The target is a glyoxalase from Bacteroidota. Its binding site is a largely hydrophobic stretch of beta strands, bordered by loops and a helix.

Target sequence: MEFQSVSPNLYVSHLATSMYFYTQLGFSATAVFPEGDEPIFAMMQNNGVTILLQTIDSLGDDLPEIPRQRSGAILLYFQVNKIRELAEKVGSFTAILKPLETTFYGATEFSVVDPDGFVLTFAEDE

The starting design is an 85-residue minibinder: GRYEMVAGPDVDDIIKEMKKLEEKFEDLSDEDFKKVLMAVIAMAMAPSLRKEAKEYAKSFGIEVEVEDKEVDGEPKLVFRFEVLN

Structure prediction before any mutation:
């Protein structure tokens, strides 16, 4: 058995705020539902990496296992290129949680927090 | 009429297959077709939205059902459309 991909579905308080944040990170909104109305879902993509954004309210009573309050119990780890350029750009529009640092295992990393408390770590080998 | 689409699970395949049906939805404007396409993508990528997306497509006269199915050992989505008069 081989896993083909994973696309995290982030439940967010305000879709437009989250769409703006991920657009500033370099993602594009490739699908928005409903289009032309108040959207409750967006598919954000960059070079084959997919993040789904969905409003918490749109769940209603579905999937009661998913907390309706903000949760930061997940960290998303992104492999990227040109990490120093990315860190500079990102630092211009949001606070850096953990500044750029080269780890003992040879990765250069930095972290931010998204509008709903999800921690994002970006890494480039060497 | 009634139409069937087997696609997925990736969005590019869904878009490609949905475009083949565009002429079958002849009463939809290009704008309304795009709105139905976005609902179909939401059904594929966010199963929790299937009820809302089905109701949204129905407001444009398109009934949509979706089924998860295995075709030749690969996971696929089967969309069934009915154009309402």
């Amino acid at each position: 058995m081989e896993f083909q991909s994973v696309s995290p579905n982030l439940y967010v308080s305000h879709l437009a705020t989250s769409m703006y944040f991920y657009t500033q990170l370099g993602f594009s909104a490739t699908a928005v539902f409903p289009e032309g109305d108040e959207p409750i879902f967006a598919m954000m993509q960059n070079n084959g990496v997919t993040i789904l954004l969905q409003t918490i309210d749109s769940l209603g009573d579905d999937l009661p296992e998913i907390p309706r309050q903000r949760s930061g119990a997940i960290l998303l780890y992104f492999q990227v290129n040109k990490i120093r350029e990315l860190a500079e750009k990102v630092g211009s529009f949001t606070a850096i949680l953990k500044p750029l640092e080269t780890t003992f295992y040879g990765a250069t990393e930095f972290s931010v927090v998204d509008p709903d408390g999800f921690v994002l770590t970006f890494a480039e080998d060497e | 009429g009634r139409y069937e689409m087997v696609a997925g699970p990736d969005v590019d395949d869904i878009i490609k297959e949905m475009k083949k049906l565009e002429e079958k939805f002849e009463d939809l404007s290009d704008e309304d077709f795009k709105k139905v396409l976005m609902a179909v993508i939401a059904m594929a990528m966010a199963p929790s939205l299937r009820k809302e997306a089905k109701e949204y497509a129905k407001s444009f006269g398109i009934e949509v059902e979706v089924e998860d199915k295995e075709v030749d050992g690969e996971p696929k989505l089967v969309f069934r459309f009915e154009v309402l008069n």

The binder's second and third helices lie across target F33, F41, M43 and L52, with polar contacts to target E35 and Q54. All structures and outcomes here come from computation, not measurement. Every mutation is in the binder, and each variant is built on and compared with the running best.

Problem: Binder M45, in the second helix, touches target F41, M43 and L52. How does M45Y affect recognition of the target?

Solution: Predicted recognition improves, and M45Y joins the running best. Tyrosine keeps target M43 and L52 but leaves F41, while binder M38 loses contact with target E35. The broad ring may fit this hydrophobic patch better, though the contacts alone do not explain the gain.

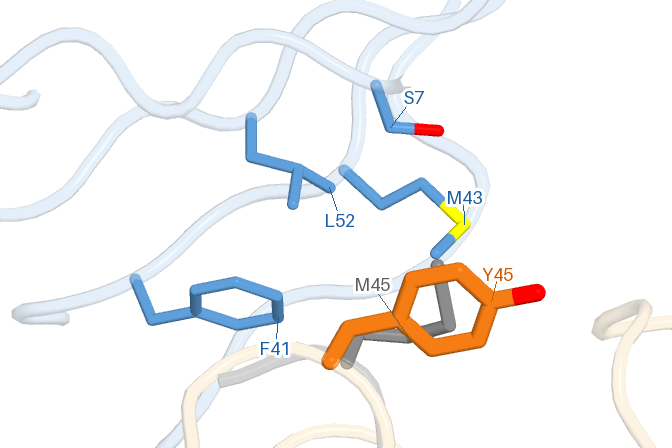
M45Y beside target F41, M43 and L52, with the old side chain gray, the new one orange and target residues blue. Each close-up shows one of several predicted models, with close polar atoms joined by dashes; the text follows the consensus of the predictions, so the two can differ.

Problem: Binder A46, in a loop, touches target F41, and binder A53, in the third helix, touches target F33. Is A46P+A53Y harmful or helpful?

Solution: Very harmful, by prediction, so both alanines stay. The model finds no reliable placement for the binder. Proline may distort the loop, or tyrosine may crowd the interface.

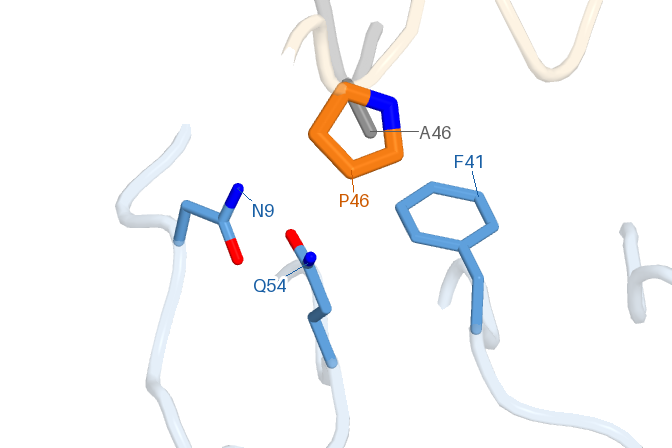
A46P near target N9, F41 and Q54.

Problem: Binder V11, in the first helix, rests on target M43, and binder Y45 on target M43 and L52. Is V11I+Y45M expected to increase affinity?

Solution: No; a decrease is expected, and the running best stands. Isoleucine keeps target M43, while methionine touches F41 and M43 but not L52. Undoing the earlier tyrosine gain is a likely cause, though V11I may contribute.

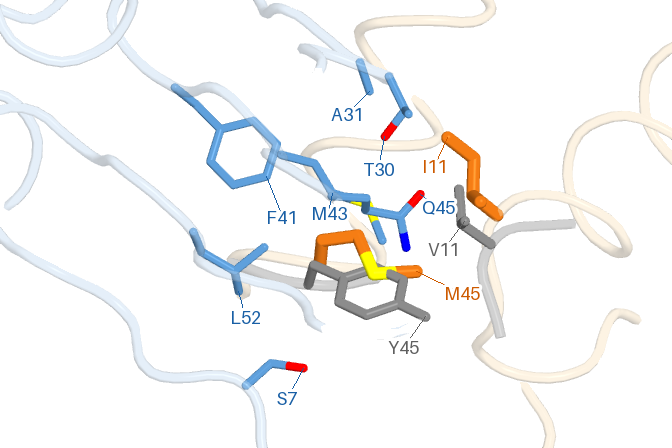
V11I+Y45M with target residues including F41, M43 and L52.

Problem: Binder A42, in the second helix, sits against target F33 and F41. Does A42L improve or worsen binding?

Solution: It greatly worsens predicted binding and is dropped. No dependable bound arrangement emerges. The space beside the two aromatic rings probably fits a methyl group but not leucine.

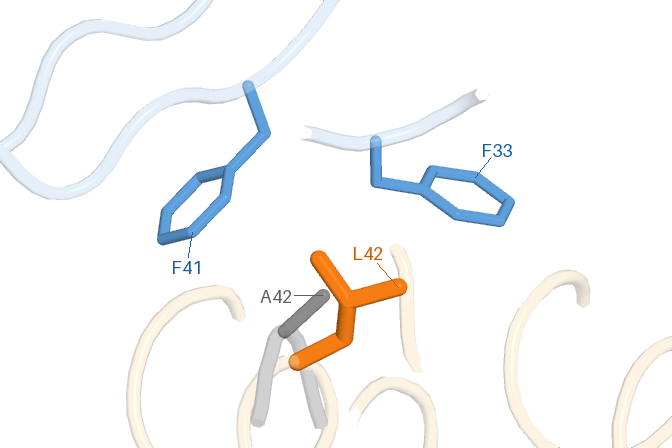
A42L beside target F33 and F41.

Problem: Binder M38, in the second helix, touches target A31 and V32, while binder E52, in the third, grazes target F33 and I40. Does M38N+E52K enhance binding?

Solution: Yes, it enhances predicted binding, and both mutations are carried forward. Asparagine keeps the packing and adds hydrogen bonds to target E35 and the backbone of target V32. Lysine only brushes target F33, I40 and S58. A short amide pairing with the strand is a plausible explanation, but neither mutation is tested alone.

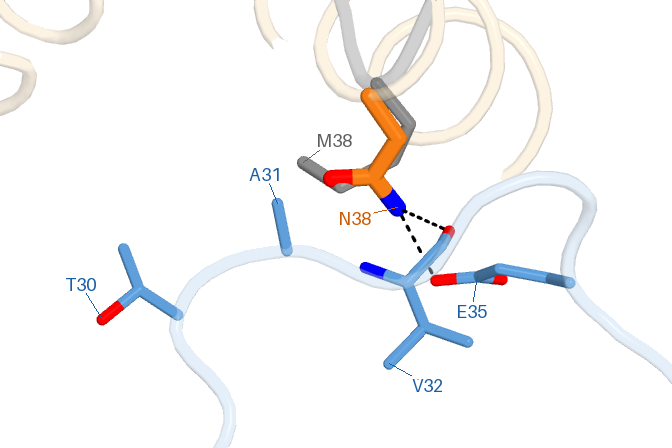
M38N near target A31, V32 and E35.

Problem: Binder V11 now touches target T30 and M43, while binder E31, in the second helix, has no lasting target contact. What does V11R+E31K do to recognition?

Solution: Predicted recognition suffers, so neither mutation is kept. Arginine retains the packing and hydrogen-bonds to target T30, including its backbone, while lysine finds no steady partner. The new bonds may not repay the cost of confining a long, charged side chain.

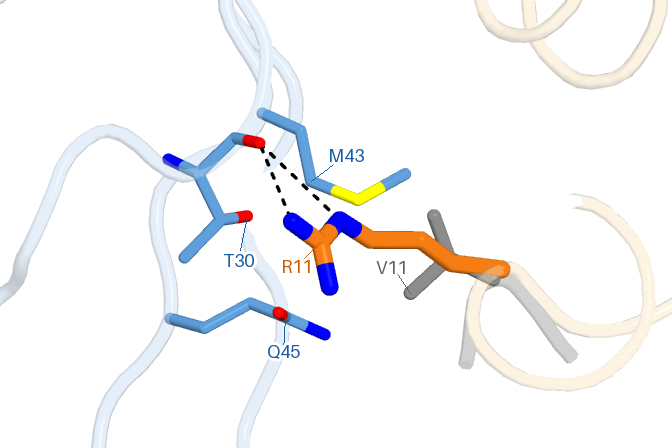
V11R near target T30, M43 and Q45.

Problem: Binder V11 lies against target T30 and M43, and binder E26, in a loop, makes no persistent contact. Is V11R+E26T harmful or helpful?

Solution: Harmful, the model suggests, and the running best is unchanged. Arginine makes the same bonds to target T30, and threonine stays unengaged. Suspicion falls on V11R, which this variant shares with the previous one.

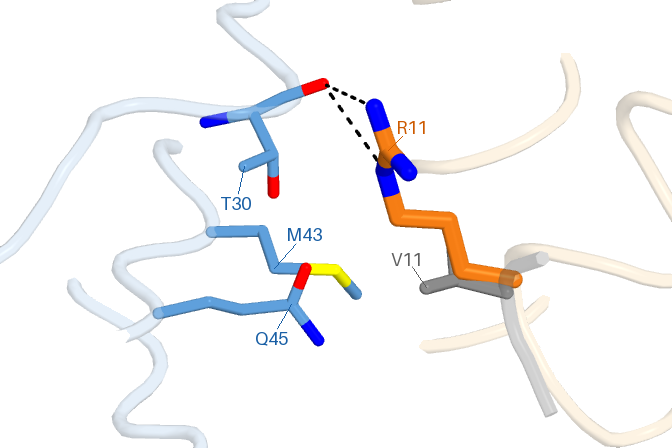
V11R alongside target T30, M43 and Q45.

Problem: Binder R2, in the first strand, has no regular contact with the target. Is R2V expected to increase affinity?

Solution: No; essentially no change is expected, and R2 stays. Valine does not engage the target either, which probably explains the indifference.

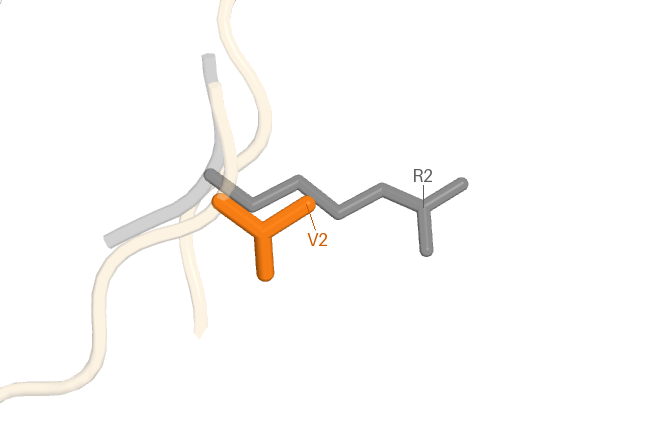
R2V, with no target residue close enough to be drawn.

Problem: Binder A42 touches target F33 and F41, and binder K52 skims target F33, I40 and S58. Can you tell whether A42V+K52L improves or worsens binding?

Solution: It worsens modelled binding and is set aside. Valine still meets both rings, leucine grazes target F33 and I40, and binder N38 loses its packing against target V32. As with A42L, extra bulk may displace the helix, although K52L could share the blame.

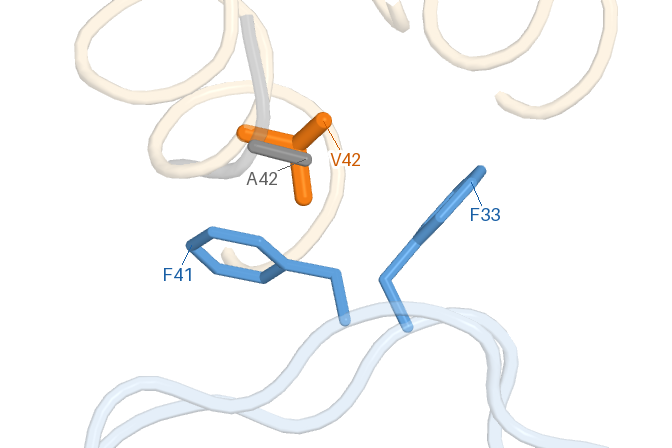
A42V beside target F33 and F41.

Problem: In the third helix, binder L49 contacts target I40, F41 and Q54, and binder Y56 covers target F33 and P34. Does L49F+Y56E enhance binding?

Solution: No, it sharply reduces predicted binding and is discarded. The binder cannot be placed with confidence. Phenylalanine may be too bulky, or glutamate may be a poor substitute for a ring on a nonpolar surface.

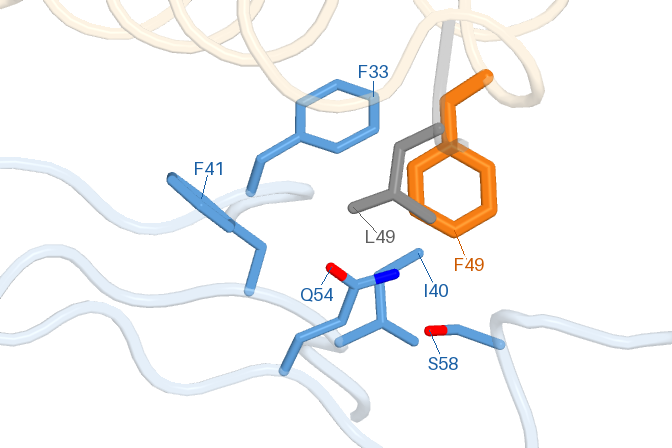
L49F among target residues including I40, F41 and Q54.

Problem: Binder V11 still rests on target T30 and M43. How does V11R alone affect recognition?

Solution: Computed recognition suffers, so valine remains. Arginine touches both residues and hydrogen-bonds to the backbone of target T30. V11R is thus unfavorable by itself, perhaps because its charge is partly shielded from water beside target M43.

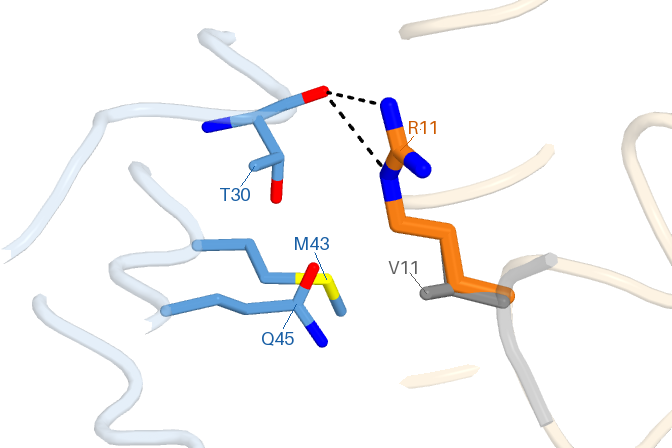
V11R with target T30, M43 and Q45.

Problem: Binder N38 touches target A31 and V32 and hydrogen-bonds to target E35 and the V32 backbone. Binder V71, in the second strand, has no stable contact. Is N38Q+V71I harmful or helpful?

Solution: Harmful in the prediction, so neither is adopted. Glutamine keeps target A31 and the backbone bond but loses the E35 bond and V32 packing, while isoleucine remains unengaged. The longer amide probably fits less well, though its effect is not isolated.

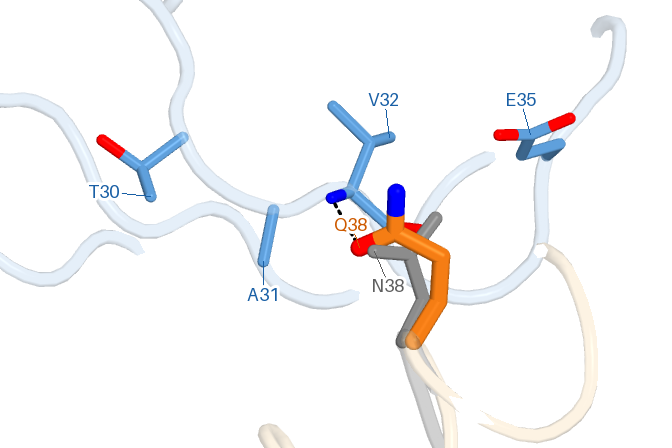
N38Q near target A31, V32 and E35.

Problem: Binder I15, in the first helix, grazes target T30, and binder K34, in the second, forms a salt bridge with target E35. Is I15V+K34H expected to increase affinity?

Solution: No; about the same affinity is expected, and the running best stands. Valine loses the light contact, histidine replaces the salt bridge with a hydrogen bond, and binder K35 settles against target E35. These changes may offset one another.

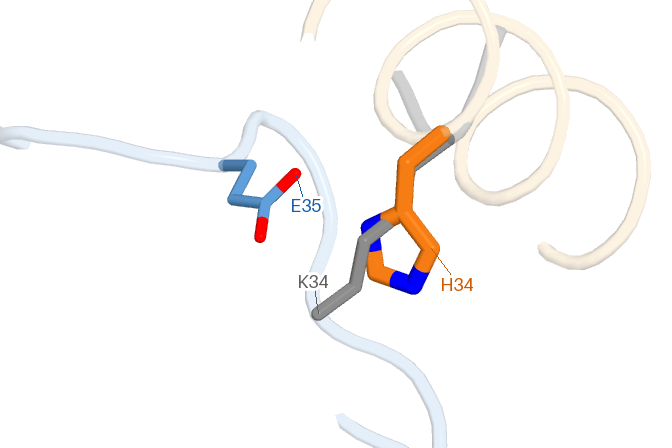
K34H beside target E35.

Problem: Binder I41, in the second helix, touches target A31, and binder A46 touches target F41. Does I41F+A46Q improve or worsen binding?

Solution: It worsens predicted binding severely, and neither mutation is retained. The model yields no trustworthy complex. Both side chains grow, so crowding at either position is plausible.

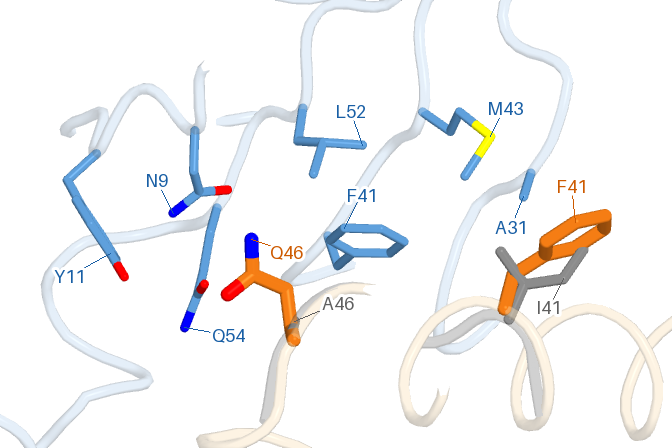
I41F+A46Q with target residues including A31, F41 and M43.

Problem: Binder K34 makes its salt bridge with target E35, while binder V36, in the same helix, has no sustained contact. Does K34H+V36I enhance binding?

Solution: Yes, it enhances modelled binding and becomes the running best. Histidine hydrogen-bonds to target E35, binder K35 again leans on that residue, and isoleucine has no steady target partner. The same E35 contacts appear in the neutral I15V+K34H variant, so they do not explain the gain. V36I may help within the binder, or I15V may have masked a benefit.

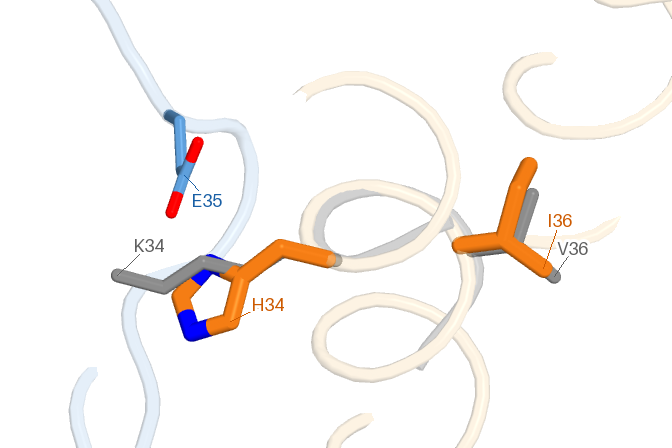
K34H+V36I with target E35.

Problem: Binder Y45 lies on target M43 and L52. What is the effect of Y45I on recognition?

Solution: Predicted recognition suffers greatly, so tyrosine stays. Isoleucine touches target F41 and L52, but both it and binder I41 lose target M43. A shorter, branched side chain probably cannot span the patch as the ring does.

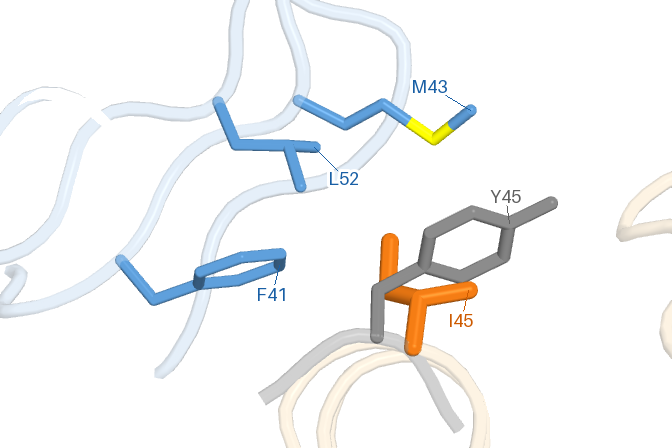
Y45I near target F41, M43 and L52.

The overall best design carries K34H+V36I+M38N+M45Y+E52K. It has a confidently modelled interface and is predicted to bind far better than the start.

Final sequence: GRYEMVAGPDVDDIIKEMKKLEEKFEDLSDEDFHKILNAVIAMAYAPSLRKKAKEYAKSFGIEVEVEDKEVDGEPKLVFRFEVLN

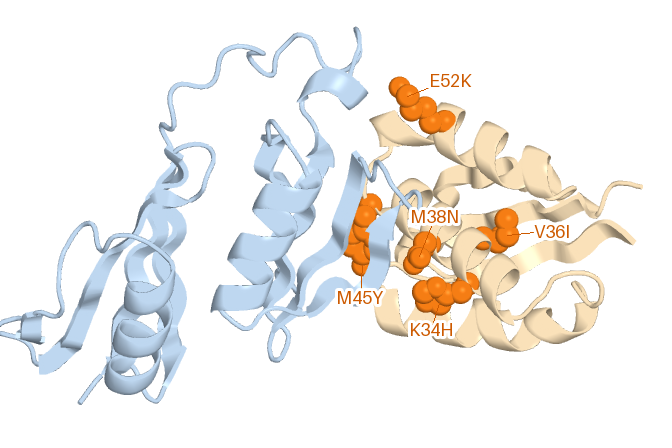
The final complex, with the target pale blue, the binder pale orange and side chains that differ from the start as orange spheres.

The predictions favor a close hydrophobic fit with a polar rim. At binder position 45 they prefer tyrosine to methionine or isoleucine for covering target M43 and L52. They favor a small alanine at binder position 42, against target F33 and F41, and valine over arginine at position 11. Binder A39, I41, A46, L49, A53 and Y56 complete the nonpolar surface, and binder S48 hydrogen-bonds to target Q54.

At the rim, the favored design uses binder N38 to reach the target V32 backbone, and both N38 and H34 to reach target E35. These arrive together with binder K52 and I36, respectively, so the support is for the pairs. The predictions argue against enlarging binder A42, against the combinations A46P+A53Y, I41F+A46Q and L49F+Y56E, and against assuming that an extra hydrogen bond makes a better interface.